Changes to a nanobody against a bacterial transmembrane anchor protein

The target is a bacterial transmembrane anchor protein, possibly represented here by a single domain. Its site is a surface of β-strands and neighbouring loops bearing acidic, polar and aromatic side chains. All structures and binding outcomes below are computed by a model, and none is measured.

Target sequence: MIANEAPFQTKEMMLVLQPNEGAEIKAAMREGDSFVFTWKAEGGAVNFDMHGEPPNAGDQFSSYWRDREQTAAHGNFIAPFDGAHGWYWSNKGTQPVTVIVRVSGFFEKLYRP

Starting nanobody (VHH): EVQLVESGGGLVQPGGSLRLSCAASGFIFSFSKISWVRQAPGKGLEWVSYIDLYDDLTNYADSVKGRFTISRDNSKNTLYLQMNSLRAEDTASYYCARSRVSSPYFDVWGQGTLVTVSS

The predicted pose of the binder on its target:
């Protein structure tokens, strides 16, 4: 077994998105760090973009997965580079939506940027 | 280097209209919002409106809903604030500012454009 630099951990975070709001949650990761994730939306569907940004990237980002009008997504992720890797969700509906994301694996922290 | 430059301010009578422009030199990051923020003489900053650049989500302060419209030109690095039914209370310097969609901090500010609503 090869131990990662970041500790193994499980974190859960919650966002409330009012109509016409978007927000991000990001994990700080080194190249090769990995996690499994699930997120769910309650109260309505959301659009999302899962992406990564290197440090000091300016406008550069890598979009891994985007979709519209979803209520959940699940998967595993291996960071292809050092940086911030996470999700943008947006609520184009008319009611508040709660997004709950759970991440389990190797990362430095899970945060709202 | 990213810069924001506002234009379109001036003197207008109550009930009149103006359109402000916010021209960006450089790029606009997709997971950002551009806000219009105003400062009336002798007062603090008041948020007016924003547009989220990823999904074009718009929001407005209650004081301007129905009178102001934020938009952007997809072919240009330019955003607009259409201001209709202007009131004396709308007199202010108007700034555009960029932030990340989740951030409370603006990382780029324009220099502002003065709007005076007076009879």
């Amino acid at each position: 077994m090869i131990a990662n630099e970041a500790p193994f951990q499980t974190k859960e975070m919650m966002l409330v998105l009012q109509p016409n709001e978007g927000a991000e949650i990001k994990a700080a990761m080194r190249e090769g760090d990995s996690f499994v994730f699930t997120w769910k939306a309650e109260g309505g569907a959301v659009n999302f973009d899962m992406h990564g940004e290197p440090p000091n990237a300016g406008d550069q980002f890598s979009s891994y997965w985007r979709d519209r009008e979803q209520t959940a997504a699940h998967g595993n992720f291996i960071a292809p580079f050092d940086g911030a890797h996470g999700w943008y969700w947006s609520n184009k509906g008319t009611q508040p939506v709660t997004v709950i994301v759970r991440v389990s694996g190797f990362f430095e922290k899970l945060y709202r940027p | 280097e990213v810069q924001l430059v506002e234009s379109g301010g001036g003197l207008v009578q109550p009930g009149g209209s103006l359109r402000l422009s916010c021209a960006a030199s450089g790029f606009i990051f997709s997971f950002s919002k551009i806000s219009w923020v105003r400062q009336a003489p002798g007062k603090g900053l008041e948020w007016v409106s924003y547009i989220d650049l990823y999904d074009d989500l718009t929001n407005y302060a209650d004081s301007v809903k129905g009178r102001f419209t934020i938009s952007r030109d997809n072919s240009k690095n330019t955003l607009y604030l259409q201001m209709n039914s202007l009131r004396a209370e709308d007199t202010a310097s108007y700034y555009c500012a960029r932030s990340r969609v989740s951030s409370p901090y603006f990382d780029v500010w324009g220099q502002g454009t003065l709007v005076t609503v007076s009879s």

Residues are numbered sequentially along each chain, without an antibody numbering scheme. Changes are always in the binder, and each mutant is made from and compared with the incumbent, the best design so far.

1. Y54F removes the hydroxyl from CDR2 Tyr54, which hydrogen-bonds to target Asp49 and Arg66 and lies against both, as well as Tyr88. The change is predicted to be strongly deleterious, and the starting design stays. The mutant has no reliable docked structure. Since the ring is preserved, the hydroxyl's bonds probably help anchor the loop.

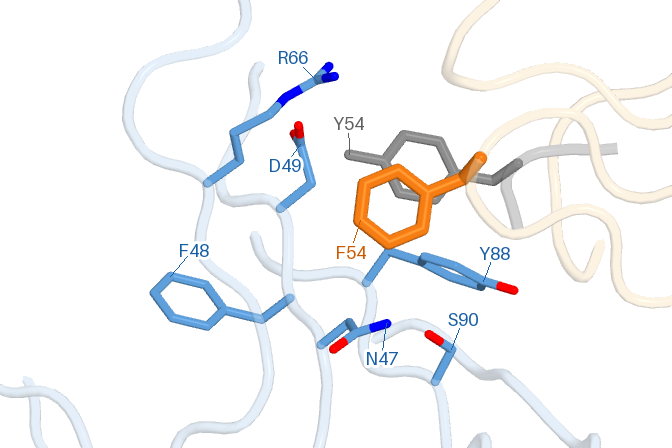
Y54F near Asp49, Arg66 and Tyr88, with the old side chain gray, the new one orange and target residues blue. The close-ups each come from a single predicted structure, whose polar contacts are dashed; a bond that most other predictions lack is treated as absent in the text.

2. S30L enlarges CDR1 Ser30, which rests against target Phe61. This is predicted to be beneficial, and the mutant becomes the incumbent. Leu30 keeps the same partner, and its larger nonpolar surface likely covers the ring better, although binder Tyr50 loses a hydrogen bond to the backbone of target Asn20.

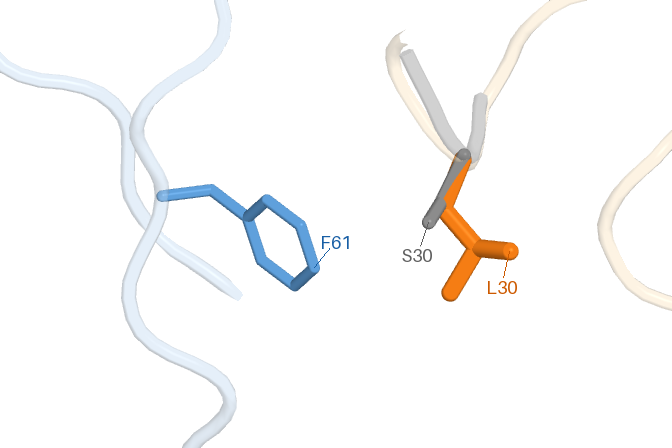
S30L beside target Phe61.

3. F31Y adds a hydroxyl to CDR1 Phe31, which sits among target Glu24, Asp49, His51, Phe61 and Tyr88. The predicted effect is very harmful, so the change is dropped. Tyr31 gains a hydrogen bond to Asp49 and keeps every neighbour except Glu24, while binder Leu57 reaches target Ser90. These contacts do not explain so large a setback.

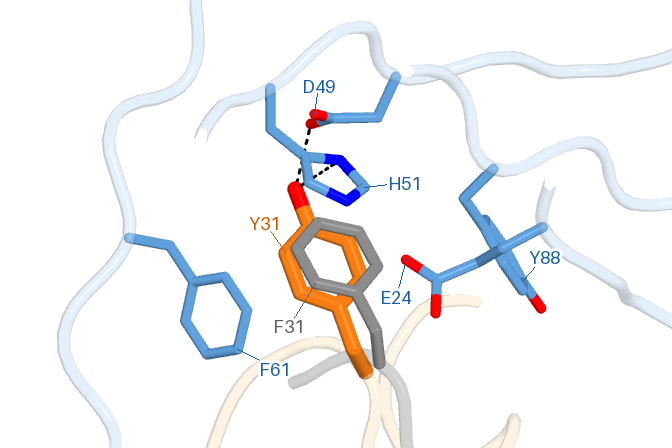
F31Y among target Glu24, Asp49, His51, Phe61 and Tyr88.

4. S102D puts a negative charge in place of CDR3 Ser102, which touches target Ala23. It is predicted to be highly deleterious and is not kept. No dependable binding geometry emerges. A carboxylate here may be repelled by nearby target Glu24, or be costly to shield from water against Ala23.

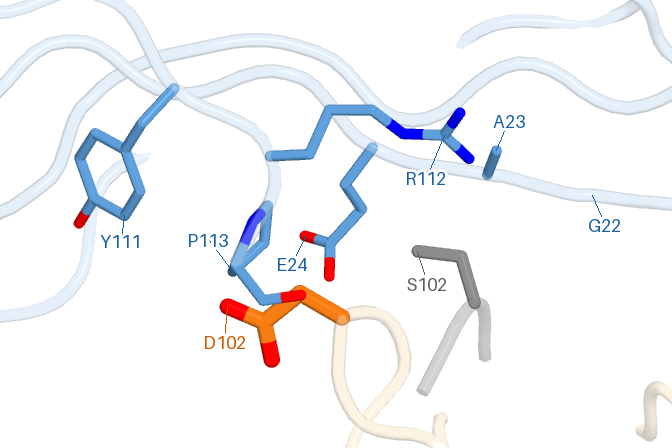
S102D laid onto the incumbent's pose, near target Gly22, Ala23 and Glu24.

5. F27L, F29S and F31Y alter CDR1 together. Phe27 only grazes target Asp59, Phe29 lies against Glu53, Asp59 and Phe61, and Phe31 has the neighbours described above. The combination is predicted to be helpful, and all three changes pass into the new incumbent. Leu27 contacts target Asp59 and Gln60, the backbone of Ser29 hydrogen-bonds to Asp59, and Tyr31 again bonds to Asp49. Binder Arg100 and Ser102 lose contact with target Pro113 and Ala23, respectively. Because F31Y alone fares badly, its effect evidently depends on its surroundings. Smaller side chains at 27 and 29 may let the loop settle around the tyrosine, but their contributions cannot be separated.

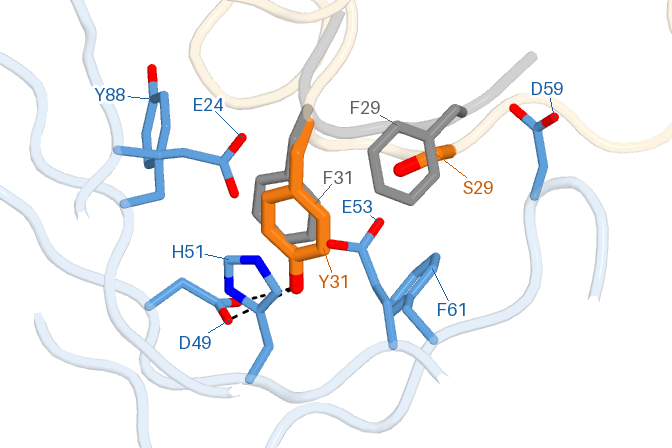
F31Y and F29S with target Asp49, His51, Glu53, Asp59, Phe61 and Tyr88.

6. Y31E, S32T and T58I span CDR1 and CDR2. Tyr31 bonds to target Asp49 and nestles against His51, Phe61 and Tyr88, whereas Ser32 and Thr58 merely brush Asp59 and Asn20, respectively. The prediction is severely deleterious, leaving the incumbent in place. Glu31 forms a salt bridge with target Lys26 and a hydrogen bond with His51, but gives up Asp49 and Tyr88 and approaches the like charges of Glu24 and Glu53. Thr32 has no lasting contact, Ile58 remains marginal, and binder Leu27 and Ser29 loosen their hold on Asp59. Trading a ring for an acid in acidic surroundings is a plausible cause, though it is not isolated.

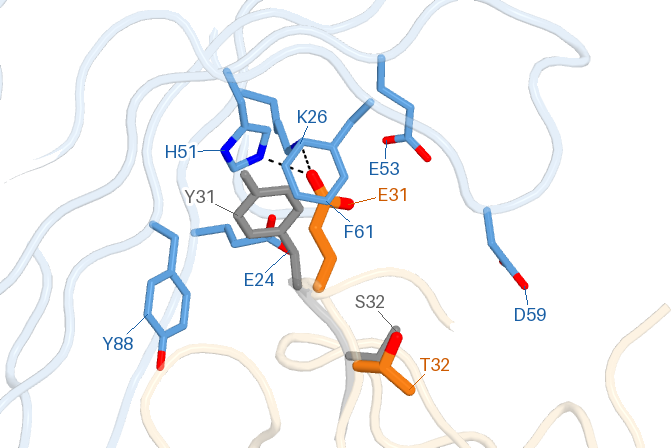
Y31E and S32T with target Glu24, Lys26, His51, Glu53 and Asp59.

7. Y31R, D52Q and R98P change one residue in each CDR. Tyr31 holds target Asp49 and its aromatic neighbours, Asp52 hydrogen-bonds to target Tyr88, and Arg98 forms a salt bridge with target Asp59. Together they are predicted to be very harmful, and none is retained. The model cannot place this mutant with confidence. Losing the ring, losing the salt bridge or constraining CDR3 with proline could each contribute.

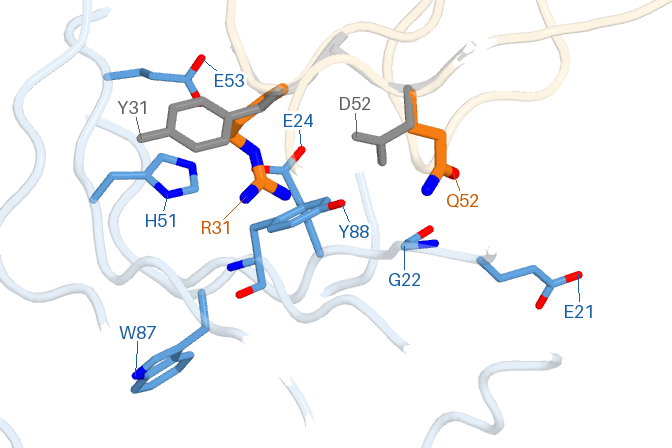
Y31R and D52Q laid onto the incumbent's pose, near target Glu24, His51, Glu53 and Tyr88.

8. Y31E, Y54W and R100S replace two tyrosines and a CDR3 arginine. Both tyrosines bond to target Asp49 and touch Tyr88, while Arg100 forms salt bridges with target Glu24 and Glu53 despite lying near Lys26. A strongly deleterious effect is predicted, and the incumbent stands. The mutant's placement is uncertain. It removes both hydroxyls that serve Asp49 and makes the binder more negative against an acidic surface, so no single change can be blamed.

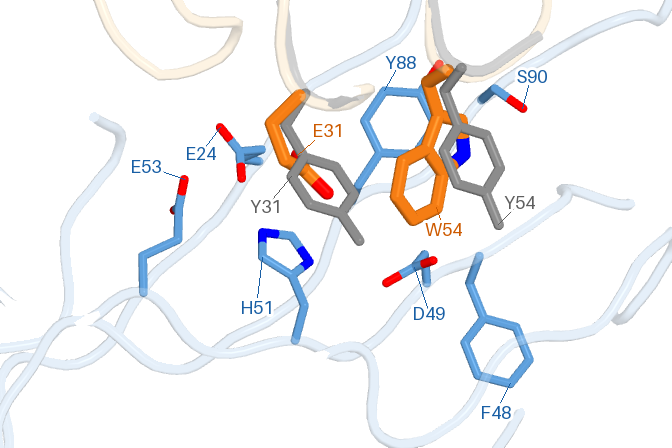
Y31E and Y54W laid onto the incumbent's pose, near target Glu24, Asp49, Glu53 and Tyr88.

9. D52S shortens and neutralizes CDR2 Asp52, which touches and hydrogen-bonds to target Tyr88. The change is predicted to be neutral and is not adopted. Ser52 scarcely reaches Tyr88, but binder Asp55 takes over the bond, suggesting that Asp52 is dispensable. In CDR1, Ser29 exchanges its contacts with target Asp59 for a hydrogen bond to Glu53, and Leu27 leaves Gln60.

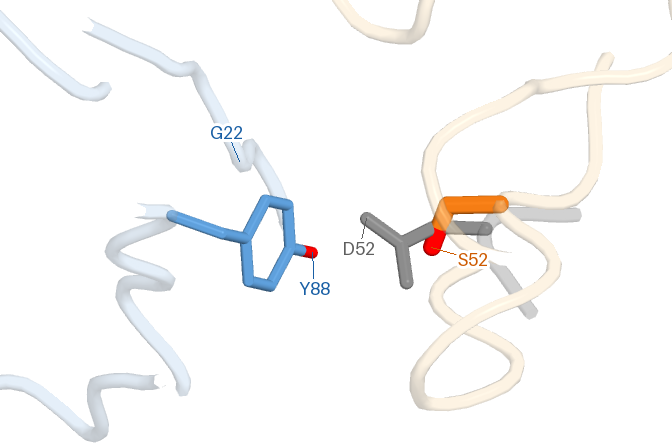
D52S beside target Gly22 and Tyr88.

10. D52E, D55S and S102D redistribute acidic groups in CDR2 and CDR3. Asp52 bonds to target Tyr88. Asp55 bonds to target Asn47 and Ser90, pairs with Arg68 and touches Lys92, and Ser102 now bonds to the backbone of target Glu24. This mutant is predicted to be highly harmful and is discarded. It yields no trustworthy complex. S102D, already damaging alone in an earlier background, may suffice, so the cost of removing Asp55 is unresolved.

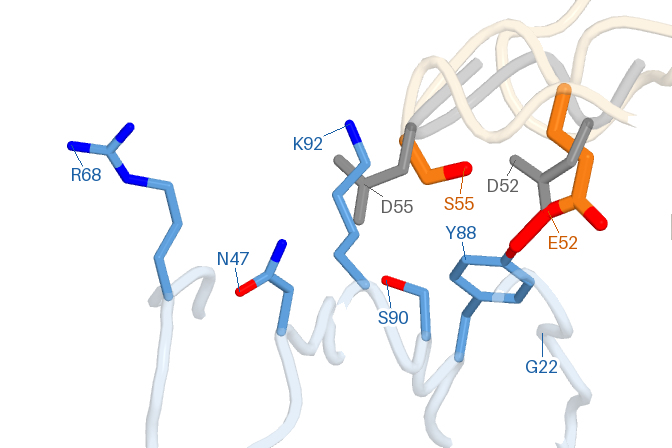
D55S and D52E with target Asn47, Arg68, Tyr88, Ser90 and Lys92.

11. L27W places a large aromatic side chain at CDR1 Leu27, which lies along target Asp59 and Gln60. Its predicted effect is deleterious, so leucine stays. Trp27 touches only Asp59, and binder Leu30 comes away from target Phe61. The bulky ring probably displaces the loop.

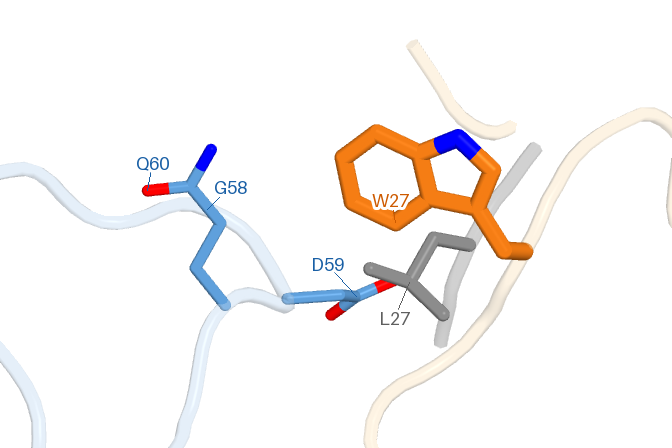
L27W beside target Gly58, Asp59 and Gln60.

12. Y54D substitutes an acid for CDR2 Tyr54, which bonds to target Asp49 and rests on Tyr88. The substitution is predicted to be severely harmful and is rejected. No convincing pose results. Aspartate lacks both the ring and the donor hydroxyl, and would likely repel Asp49.

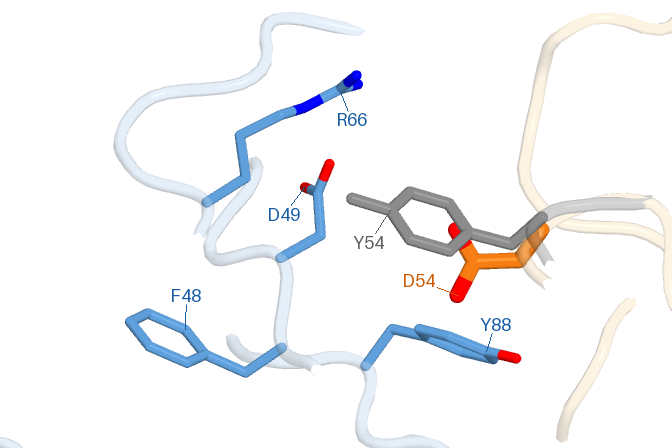
Y54D laid onto the incumbent's pose, near target Asp49, Arg66 and Tyr88.

13. D52L replaces CDR2 Asp52, still bonded to target Tyr88, with a nonpolar residue of similar shape. The change is predicted to be beneficial, giving a new incumbent. Leu52 lies against target Glu21, and binder Tyr50 and the Thr58 backbone gain hydrogen bonds to target Asn20. Binder Asp55 bonds to Tyr88 while losing its Arg68 salt bridge and its packing on Ser90 and Lys92. Serine also removes the charge and passes Tyr88 to Asp55, yet is neutral, so the gain more likely reflects leucine's packing and the bonds to Asn20.

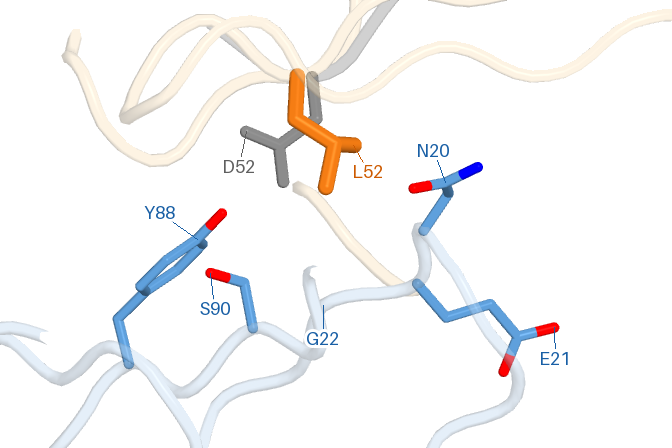
D52L with target Asn20, Glu21, Gly22 and Tyr88.

14. S29F, L30Q and Y54F affect CDR1 and CDR2. Ser29 bonds through its backbone to target Asp59, Leu30 covers Phe61, and Tyr54 bonds to Asp49. The set is predicted to be strongly deleterious, and the incumbent is unchanged. Phe29 touches target Glu53, Asp59 and Phe61 without the backbone bond, Gln30 stays on Phe61, and Phe54 keeps its packing but cannot bond to Asp49. Binder Asp55 also loses its bond to Tyr88, and Val101 leaves Glu24. Both Y54F and the pairing of Phe29 with Tyr31 appear in earlier poor mutants, so either could be responsible.

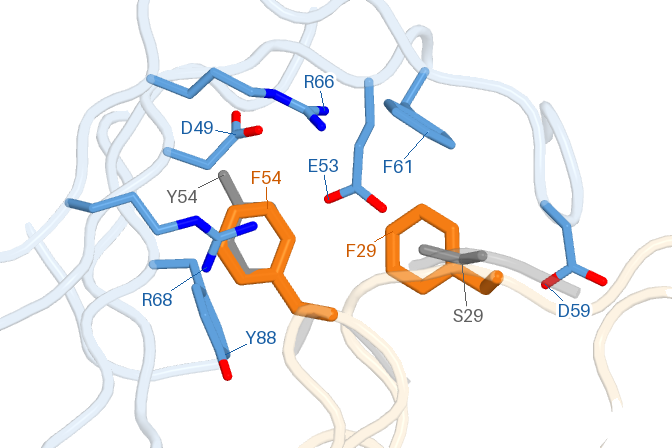
Y54F and S29F with target Asp49, Glu53, Asp59, Phe61 and Tyr88.

15. S29P constrains CDR1 at Ser29, whose backbone hydrogen-bonds to target Asp59. Proline is predicted to be harmful here, and serine is kept. Pro29 still touches Asp59, but the hydrogen bond disappears, as does the salt bridge from binder Arg98. Proline's missing amide hydrogen and its rigidity may together weaken the hold on this target loop.

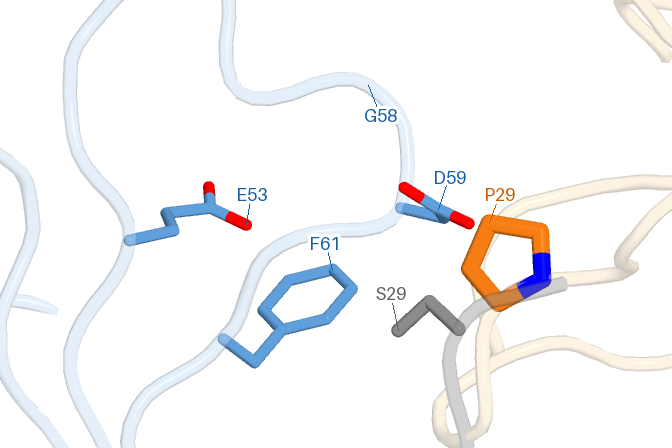
S29P near target Glu53, Asp59 and Phe61.

16. L27M gives a more flexible side chain to CDR1 Leu27, which contacts target Asp59 and Gln60. The change is predicted to be harmless but brings no advantage, so the incumbent remains. Met27 lies against target Phe61 instead, apparently trading one modest contact for another.

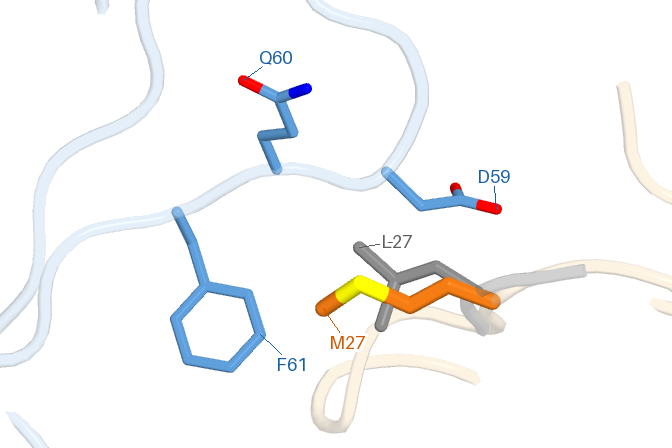
L27M beside target Asp59, Gln60 and Phe61.

The best design overall is mutant 13, which carries F27L, F29S, S30L, F31Y and D52L. It is predicted to bind far better than the starting nanobody, with a confidently modelled interface.

Final sequence: EVQLVESGGGLVQPGGSLRLSCAASGLISLYSKISWVRQAPGKGLEWVSYILLYDDLTNYADSVKGRFTISRDNSKNTLYLQMNSLRAEDTASYYCARSRVSSPYFDVWGQGTLVTVSS

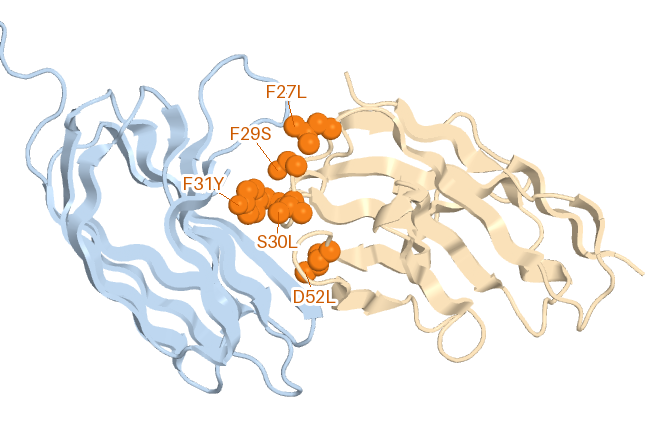
The final complex, with the target pale blue, the binder pale orange and side chains that differ from the start as orange spheres.

The predictions favor a binder that meets target Asp49 and Tyr88 with aromatic hydrogen-bond donors. Tyrosine is best supported at binder position 54, while tyrosine at 31 is favored only in the company of Leu27 and Ser29. Around target Asp59 and Phe61, they favor leucine or methionine at 27, a small residue with a free backbone amide at 29, and leucine at 30. Leucine is also preferred at 52, against target Glu21. The modelled interface further uses binder Asp55 to bond target Asn47, Tyr88 and Ser90, and Arg98 and Arg100 to pair with Asp59, Glu24 and Glu53, although none of these three binder residues is tested alone. The predictions argue against removing the hydroxyl at 54, placing acids at 54 or 102 and probably 31, and using tryptophan at 27 or proline at 29.